# Substitutions in a nanobody against an Ig-like domain from Nocardiopsis

The target is an Ig-like domain-containing protein from Nocardiopsis, and the binder is a nanobody.

Target sequence: MKHKRSTFLTTALAAAATAALLHAQPAWADTSCLSVPTDPALSASGTHVSAGARNGCGALTVLWLVRLATPTQPRTIQERALPAGTEGTVHVDCRRTGTHSYQAVVWDPNMMFNRTSSTVTLTC

Starting nanobody sequence, numbered sequentially like the target: QVQLQESGGGLVQAGGSLRLSCAASAAIFSNALTGWYRQAPGKERAAAAAAFFADFKWAADSVKGRFTISRDNAKNTVYLQMNSLKPEDTAVYYCAASSISRGGVDYWGQGTQVTVSS

Predicted starting complex, target first:
């Protein structure tokens, strides 16, 4: 749906109209200034999981690397601040952790809207 | 069904303190990231402070050192301790939660008014 003129987020159109899109954003979420984060991947050394994003917004944003919960282990989050106009990478040490699912998330400056990577399963 | 319910707002003198509480349903508390947002008159709603799972906590620069967020897992409750309040902290404060995967904040409370007089 098209508001008049807005610097709107460019979430993938593949998502059908969701309740979140319809009810969340009168001033319209503007995530168009954020990159889609890269899919989490093992570092070259195999010791860390890493993901990256670019902040093209005019204010500080934050990049998360989320290790999803399992029945026996809670969700964890690593955070990297992304100053305006910068890009960066977030890392988590995965040695001796085995197999987990990961997703990267970058938030708009107001922490109301985000863009996400795919969820990937990695064995470290 | 009530998913997020705020309490503790009110009128307070500048320099004073106030503690907000947000009771969450067990499903939200266990599966979503819960935080506090505020909307001042004429402004867009923005995060004031957020408590997330584990040890991760975040606060906006304008409130760092004055606002502290905490959780009570036994009560499925998130708190916002607001100290050294200033008139510019006057806003409606919302408890909010995000499951992350839905593009941002998914759940909002009804809001509680905090008014800081000089």
């Amino acid at each position: 749906m098209k508001h008049k003129r807005s610097t709107f987020l460019t979430t993938a159109l593949a998502a059908a109209a969701t309740a979140a899109l319809l009810h969340a954003q009168p001033a319209w979420a503007d995530t168009s200034c954020l990159s889609v984060p890269t899919d989490p991947a093992l570092s070259a050394s195999g010791t860390h999981v890493s993901a990256g994003a670019r902040n093209g917004c005019g204010a500080l944003t934050v990049l998360w690397l989320v290790r999803l919960a399992t029945p026996t282990q809670p969700r964890t989050i690593q955070e990297r601040a992304l100053p305006a106009g910068t890009e960066g990478t977030v890392h988590v040490d995965c040695r001796r952790t085995g197999t987990h699912s990961y997703q990267a998330v970058v938030w708009d400056p107001n922490m109301m809207f985000n863009r996400t990577s795919s969820t990937v399963t990695l064995t470290c | 069904q009530v998913q997020l319910q705020e309490s503790g707002g009110g009128l307070v003198q500048a320099g004073g303190s106030l503690r907000l509480s947000c009771a969450a349903s067990a499903a939200i508390f266990s599966n979503a990231l819960t935080g506090w947002y505020r909307q001042a008159p004429g402004k867009e709603r923005a995060a004031a402070a957020a408590a997330f799972f584990a040890d991760f906590k975040w606060a906006a620069d304008s409130v760092k050192g004055r606002f502290t967020i905490s959780r009570d897992n036994a009560k499925n409750t998130v708190y916002l301790q607001m100290n050294s309040l200033k008139p510019e902290d006057t806003a409606v404060y919302y408890c909010a939660a995000s499951s992350i995967s839905r593009g941002g904040v998914d759940y909002w409370g009804q809001g509680t008014q905090v008014t800081v007089s000089s």

The structures are computed, and so is each reported effect, which rests on how a structure prediction model judges the interface and not on a measurement.

## 1. Glycine 103 to phenylalanine, glycine 104 to histidine

Both glycines sit in the third CDR loop. In the starting design, the first baseline, Gly103 pairs backbone to backbone with the target's Asn114, while Gly104 lightly touches the target's Trp107, Met112, Phe113 and Asn114. The double mutant is predicted to diminish binding, so the baseline stays. Its pose is too uncertain to assign new contacts. A likely reason is size: two large rings replace two residues that have no side chain.

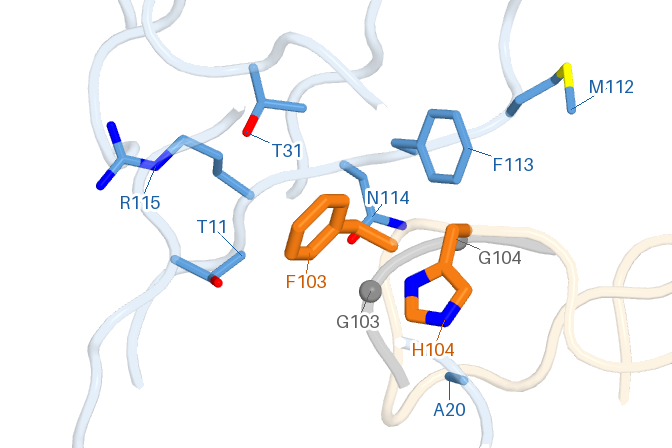
With old side chains in gray, new ones in orange and target residues in blue, glycine 103 to phenylalanine and glycine 104 to histidine are laid onto the earlier pose near the target's Met112, Phe113 and Asn114. Here and below, any dashes link polar atoms that lie close in one sampled model; the text counts only contacts that most of the models share.

## 2. Leucine 33 to proline

Leu33, in the first CDR loop, packs against the target's Trp64 and Ile77. Replacing it with proline is predicted to boost binding, and this mutant becomes the baseline. The whole pose shifts. Pro33 now packs against the target's Trp64, Trp107 and Met111, and the binder's Ala50 gains packing on Asn110 and Met111. Tyr37 moves its side-chain hydrogen bond from the backbone of Met111 to that of Asn110. A compact, nonpolar proline probably suits this greasy patch, though the shift makes it hard to separate local from global effects.

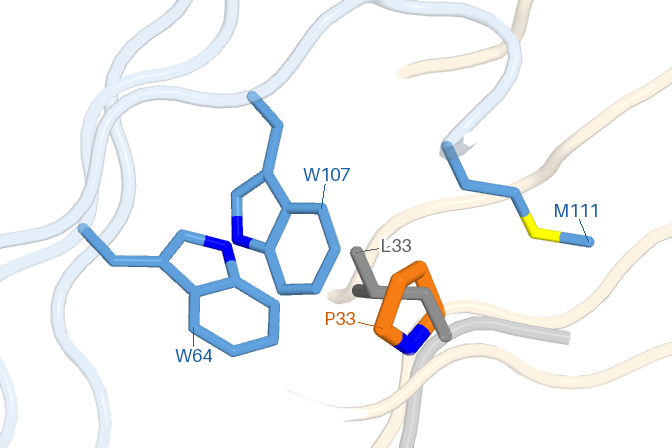
Leucine 33 to proline, with the old binder laid onto the new pose, beside the target's Trp64, Trp107 and Met111.

## 3. Proline 33 to glutamate, phenylalanine 52 to tryptophan

Pro33 packs on the target's Trp64, Trp107 and Met111. Phe52, in the second CDR loop, shares all three and also reaches Val62 and Pro109. Changing both residues together is computed to be highly unfavorable, and the baseline is kept. The model settles on no reliable pose, so there are no new contacts to interpret. Glutamate's negative charge is probably a poor match for such a hydrophobic patch, but the pair does not show how much the larger tryptophan contributes.

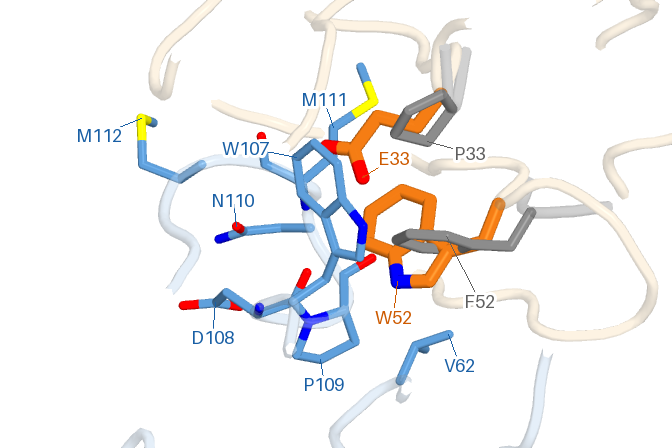
Proline 33 to glutamate and phenylalanine 52 to tryptophan, laid onto the earlier pose, near the target's Val62, Trp107, Pro109 and Met111.

## 4. Glycine 103 to alanine

In the shifted pose, Gly103 makes only slight contact with the target's Met112 and Phe113. Alanine adds a single methyl group here. The mutant is predicted to diminish binding, and the baseline does not change. Ala103 still grazes Met112 but no longer touches Phe113. The contact change is small; perhaps even a methyl group is more bulk than this spot tolerates.

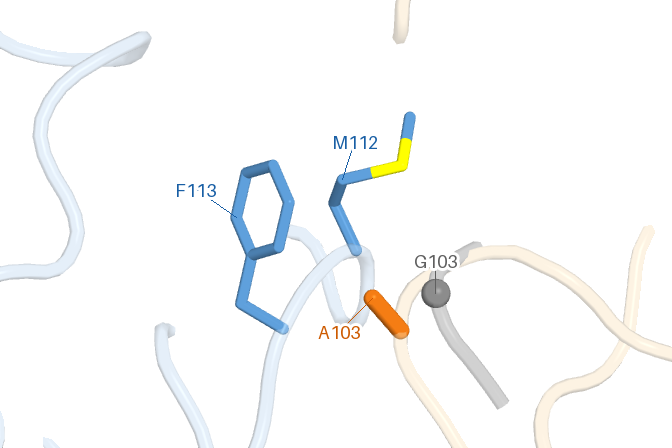
Glycine 103 to alanine, near the target's Met112 and Phe113.

## 5. Phenylalanine 53 to tyrosine, serine 98 to tryptophan

Phe53, in the second CDR loop, packs on the target's Trp64 and Ile77, and its backbone hydrogen-bonds to Glu79. Ser98, in the third, packs on the target's Trp107 and Met111, and its side chain hydrogen-bonds to the backbone of Met111. This double mutant is predicted to diminish binding strongly, leaving the baseline in place. Its pose is not dependable enough to read contacts from. Tyrosine is a modest change from phenylalanine, whereas tryptophan is far larger than serine, so crowding at position 98 is a plausible cause, though not an isolated one.

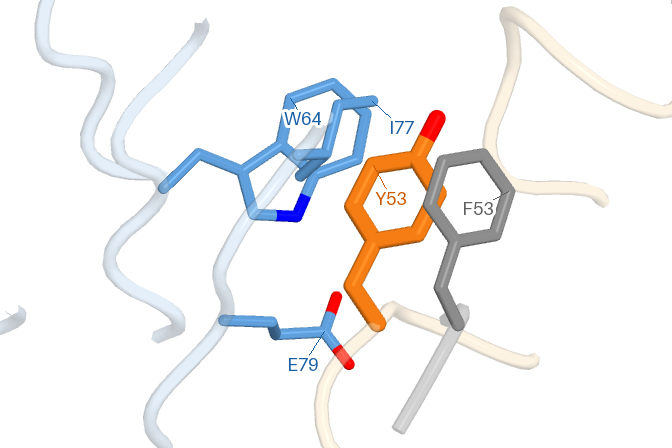
Phenylalanine 53 to tyrosine, laid onto the earlier pose, beside the target's Trp64, Ile77 and Glu79.

## 6. Phenylalanine 53 to lysine

Here Phe53, with its packing on the target's Trp64 and Ile77 and its backbone hydrogen bond to Glu79, gives way to a long, positively charged side chain. The substitution is computed to be unfavorable, and the baseline stands. Lys53 only skims Ile77 and Glu79. Ala54 loses its own backbone bond to Glu79, although Gly103 regains its backbone pairing with Asn114. Despite the nearby acid, lysine probably cannot replace the hydrophobic cover that phenylalanine gives Trp64.

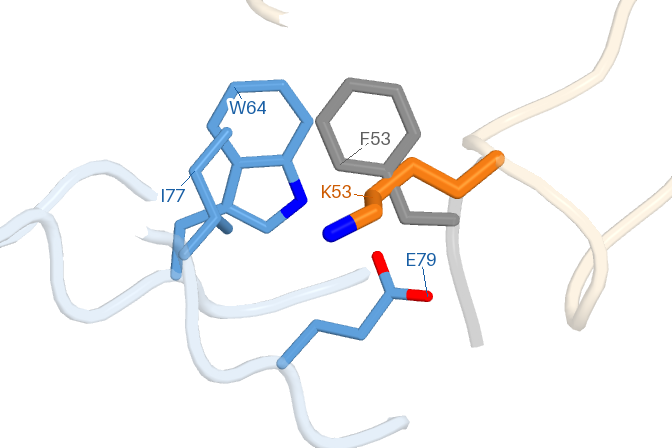
Phenylalanine 53 to lysine, beside the target's Trp64, Ile77 and Glu79.

## 7. Serine 99 to asparagine

Ser99, in the third CDR loop, hydrogen-bonds through its backbone to the target's Asn114. The asparagine mutant is predicted to diminish binding strongly, so the baseline remains. Asn99 lightly touches Trp107 and Asn114 without that bond. The neighboring Ile100 picks up a backbone bond to Asn114, but Ser98 loses its side-chain bond to the backbone of Met111. Asparagine's greater bulk may disturb this stretch of the loop.

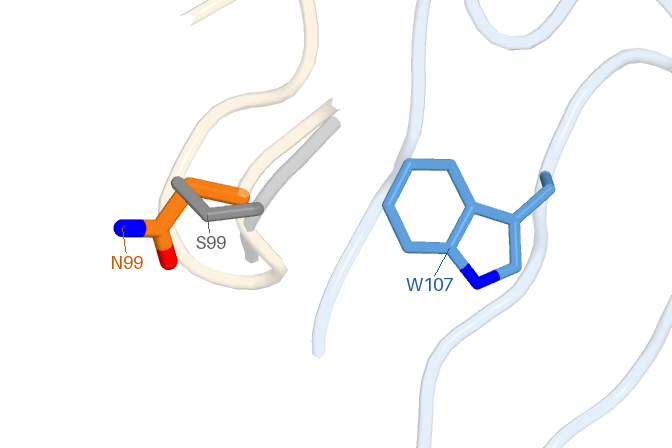
Serine 99 to asparagine, near the target's Trp107.

## 8. Threonine 34 to valine, isoleucine 100 to leucine

Thr34, in the first CDR loop, grazes the target's Met111. Ile100, in the third, packs on the target's Trp64, Val105 and Trp107. The two substitutions together are predicted to diminish binding, and the baseline holds. Both new residues keep the contacts of the old ones. The differences lie elsewhere: Ser98 loses its packing on Met111 and its bond to that residue's backbone, while Phe56 gains a backbone bond to Glu79. The local contacts do not explain the result.

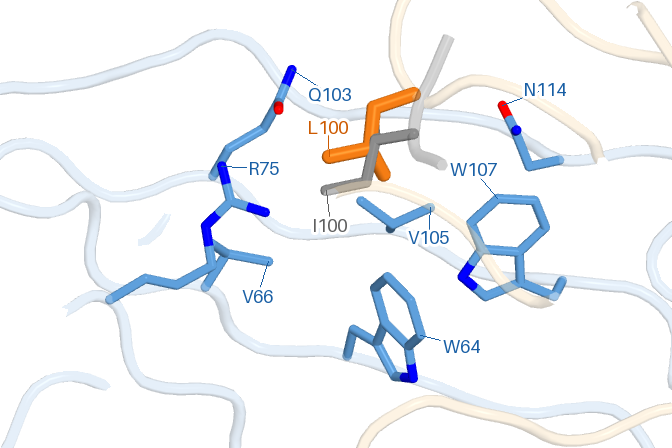
Isoleucine 100 to leucine, among the target's Trp64, Val66, Val105 and Trp107.

## 9. Phenylalanine 53 to leucine, alanine 54 to phenylalanine

Phe53 packs on the target's Trp64 and Ile77, and its neighbor Ala54 packs on Glu79. Both hydrogen-bond to Glu79 through their backbones. This pair of substitutions is computed to be favorable and is carried forward as the new baseline. Leu53 keeps Trp64 but not Ile77, Phe54 keeps Ala54's contacts, and both backbone bonds survive. Gly103 pairs again with Asn114, while Asn31 loses its backbone bond to Arg75. These modest changes do not clearly account for the gain, and neither substitution can be credited alone.

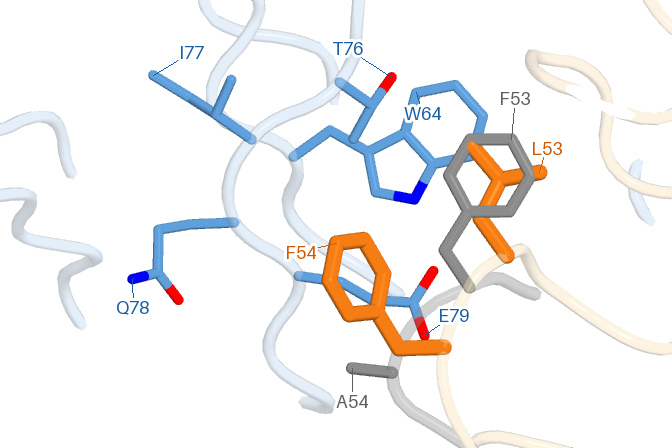
Phenylalanine 53 to leucine and alanine 54 to phenylalanine, near the target's Trp64, Thr76, Ile77, Gln78 and Glu79.

## 10. Serine 98 to valine, isoleucine 100 to serine

Ser98 packs on the target's Trp107 and Met111 and hydrogen-bonds through its side chain to the backbone of Met111. Ile100 packs on the target's Trp64 and Val105. Exchanging polar for nonpolar at one position and the reverse at the other is predicted to diminish binding strongly; the baseline is retained. Val98 keeps the packing but loses the bond. Ser100 gains a side-chain bond to Arg75, yet the backbone bonds from Ser99 and Gly103 to Asn114 disappear. Each new side chain probably has the wrong polarity for its place.

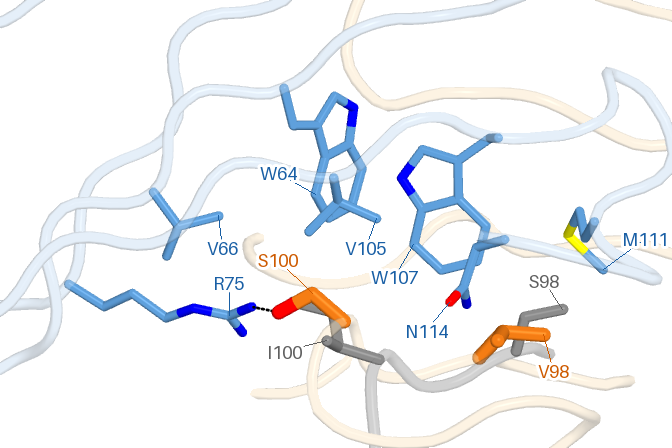
Serine 98 to valine and isoleucine 100 to serine, near the target's Trp64, Arg75, Val105, Trp107 and Met111.

## 11. Threonine 34 to methionine, phenylalanine 56 to valine

Thr34 still only brushes the target's Met111. Phe56, in the second CDR loop, packs on the target's Leu60, Val62 and Ala81. The double mutant is predicted to boost binding and becomes the baseline. Met34 touches Met111 as lightly as threonine did. Val56 gives up Leu60 but packs on Val62, Glu79 and Ala81 and adds a backbone bond to Glu79. Asp55 gains a similar bond, and Phe54 now reaches Thr76 and Gln78. The smaller valine may let this loop sit closer, although the two substitutions are not separated.

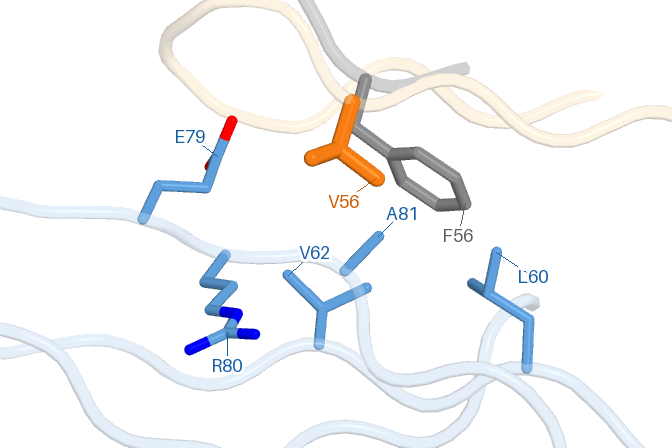
Phenylalanine 56 to valine, near the target's Leu60, Val62, Glu79 and Ala81.

## 12. Serine 99 to threonine

Ser99 now makes only slight contact with the target's Trp107 and Asn114. Threonine keeps the hydroxyl and adds a methyl group. The substitution is computed to be neutral, with binding about the same, and the baseline keeps its serine. Thr99 has the same light contacts, as might be expected of two small, polar side chains.

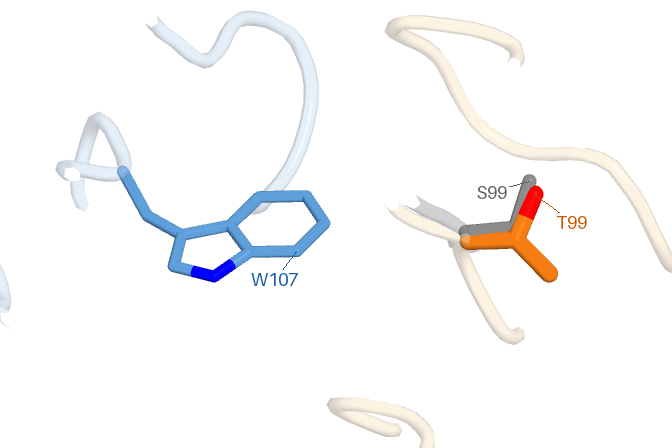
Serine 99 to threonine, near the target's Trp107.

## 13. Phenylalanine 54 to leucine, serine 98 to arginine

Phe54 packs on the target's Thr76, Ile77, Gln78 and Glu79, with a backbone bond to Glu79. Ser98 packs on the target's Trp107, and its side chain bonds to the backbone of Met111. Replacing both is computed to be highly unfavorable, so the baseline stays. Leu54 retains only its Glu79 contacts. Arg98 still packs on Trp107 and bonds to the backbones of Met111 and Met112, but Asn31 loses its side-chain bonds to Thr76. Leucine's smaller surface probably costs some packing; the share due to arginine is unknown.

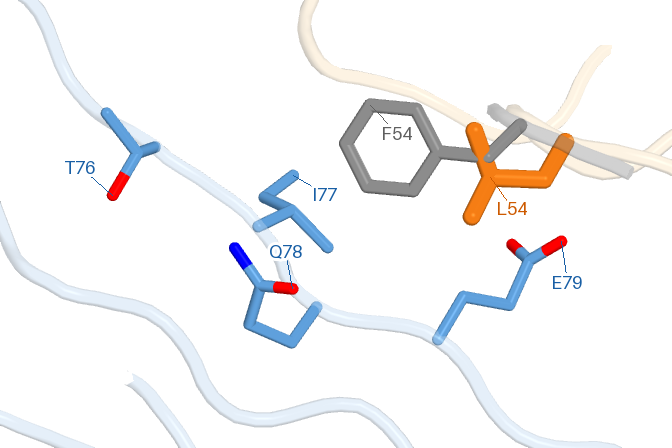
Phenylalanine 54 to leucine, near the target's Thr76, Ile77, Gln78 and Glu79.

## 14. Aspartate 55 to glycine, glycine 104 to serine

Asp55 hydrogen-bonds through its backbone to the target's Glu79. Gly104 lightly touches the target's Trp107, Met111, Met112 and Phe113. Together the substitutions are predicted to boost binding, and the mutant becomes the baseline. Gly55 keeps the backbone bond, and Ser104 now packs on Met112. Removing aspartate's negative charge beside Glu79 may relieve repulsion, but the gain cannot be divided between the two positions.

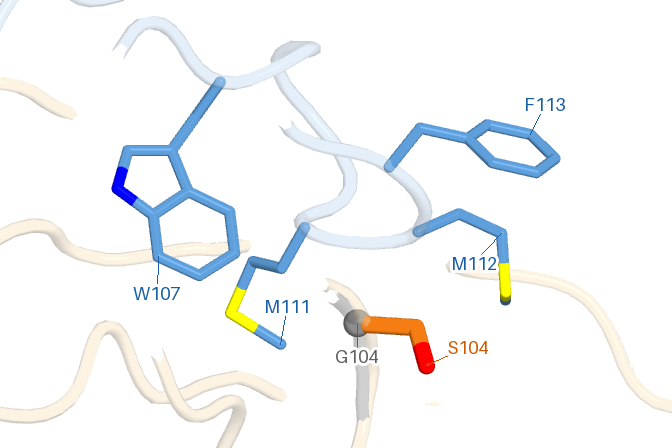
Glycine 104 to serine, near the target's Trp107, Met111, Met112 and Phe113.

## 15. Phenylalanine 52 to isoleucine

Phe52 packs on the target's Val62, Trp64, Trp107 and Pro109. Swapping it for isoleucine is predicted to diminish binding strongly, and the baseline is unchanged. The pose shifts, and Ile52 has no lasting contact with the target. Leu53 moves onto Val62, Trp107 and Met111, while Tyr37 and Ala47 lose their contacts with Asn110. Isoleucine is smaller and lacks an aromatic ring, so it probably cannot fill phenylalanine's place.

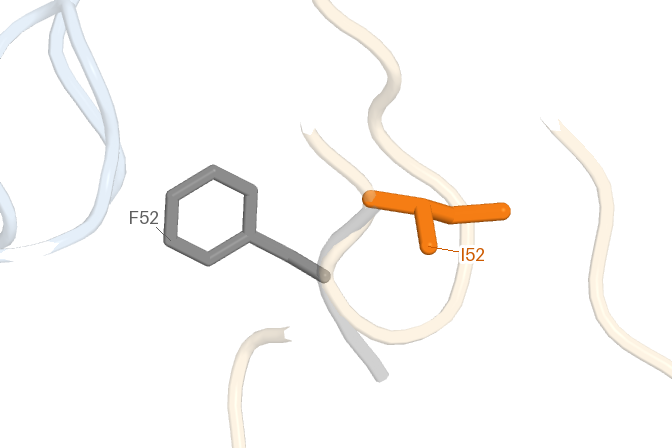
Phenylalanine 52 to isoleucine, with the old binder laid onto the new pose and no target residue close enough to be drawn.

## 16. Glycine 55 to histidine

Gly55 contributes a backbone hydrogen bond to the target's Glu79. The histidine mutant is computed to be unfavorable, leaving the baseline as it was. His55 merely grazes Glu79, without the bond. Asn31 also loses its side-chain bonds to Thr76, although Ser99 gains a backbone bond to Asn114. The added bulk of histidine may keep the loop from its preferred position.

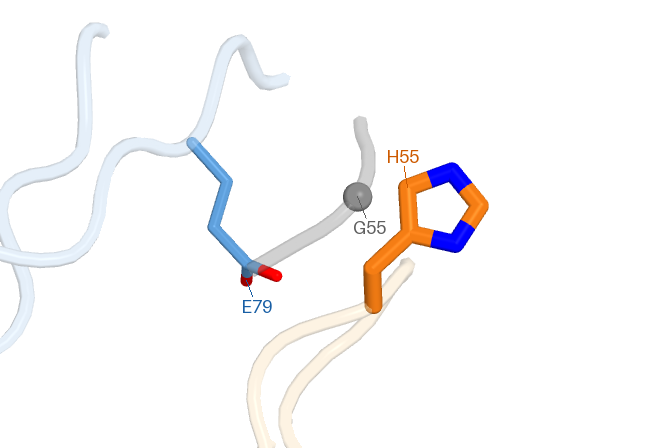
Glycine 55 to histidine, near the target's Glu79.

## 17. Isoleucine 100 to arginine

Ile100 packs on the target's Trp64, Val66, Pro74 and Val105, and its backbone hydrogen-bonds to Asn114. Arginine in its place is predicted to diminish binding, and the baseline is kept. Arg100 retains the backbone bond and most of the packing and gains a side-chain bond to Gln103, but it loses Trp64. Gly103's pairing with Asn114 and Asn31's bonds to Thr76 also go. A charged side chain is probably ill suited to this mostly hydrophobic site.

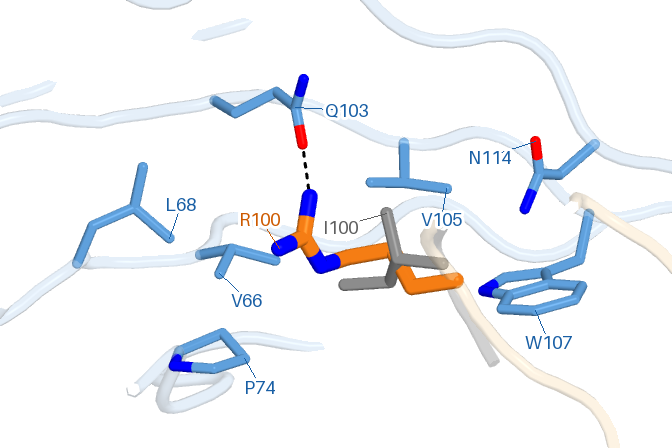
Isoleucine 100 to arginine, near the target's Val66, Pro74, Gln103, Val105 and Asn114.

## 18. Phenylalanine 54 to serine

Phe54 packs on the target's Thr76, Ile77, Gln78 and Glu79, and its backbone bonds to Glu79. The serine mutant is predicted to diminish binding, so the baseline stands. Ser54 keeps the backbone bond but none of the packing. Asn31 exchanges its bonds to Thr76 for one to Arg75, and Leu53 loses its contact with Thr76. Serine is probably too small to cover this strand.

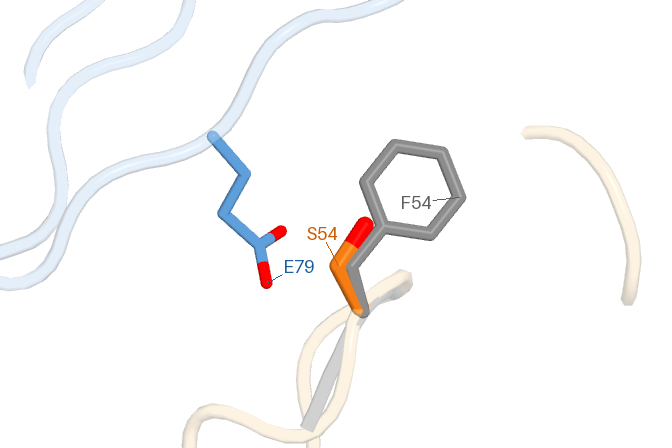
Phenylalanine 54 to serine, with the old binder laid onto the new pose, near the target's Glu79.

## The best design

The best design is the mutant from section 14. Relative to the start it carries Pro33, Met34, Leu53, Phe54, Val56, Gly55 and Ser104, and it is predicted to bind far better.

Final nanobody sequence: QVQLQESGGGLVQAGGSLRLSCAASAAIFSNAPMGWYRQAPGKERAAAAAAFLFGVKWAADSVKGRFTISRDNAKNTVYLQMNSLKPEDTAVYYCAASSISRGSVDYWGQGTQVTVSS

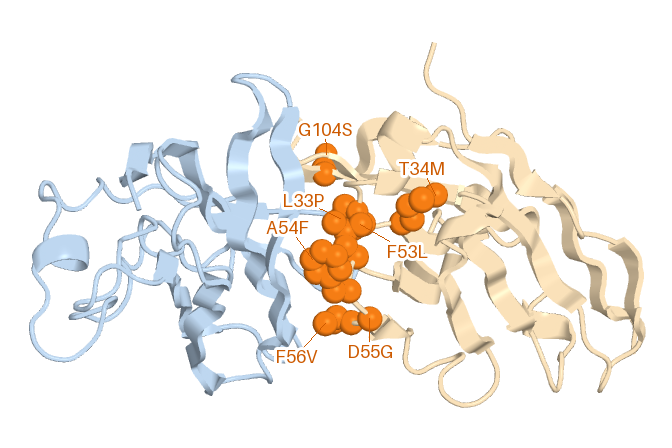
The whole final complex, with the target in pale blue, the binder in pale orange and the side chains that differ from the start as orange spheres.

## What this target wants from a binder

The predictions favor a hydrophobic center. Phe52 faces the target's Val62, Trp64, Trp107 and Pro109, and isoleucine alone fails to replace it. Pro33 beside it is favored over leucine; glutamate there was tested only alongside a change at 52. Ile100 also belongs to a mostly nonpolar site, where arginine is predicted to be worse; leucine and serine were tried only in pairs.

Along the target's strand from Thr76 to Glu79, the second CDR loop works through backbone hydrogen bonds and packing. Position 54 favors a broad phenylalanine over serine, and position 55 favors glycine over histidine. Leu53 and Val56 belong to favorable pairs, so their own contributions remain open, but lysine at 53 is predicted to hurt.

The third CDR loop favors small residues. Gly103 is preferred even to alanine. Position 99 accepts serine or threonine but not asparagine. Ser98 is best left alone, with some doubt, since tryptophan, valine and arginine all came with a second change. Ser104 packs on Met112, but its benefit is not isolated.

What to avoid, then, is charge in the hydrophobic center, bulk at 55, 99 and 103, and loss of the aromatic rings at 52 and 54.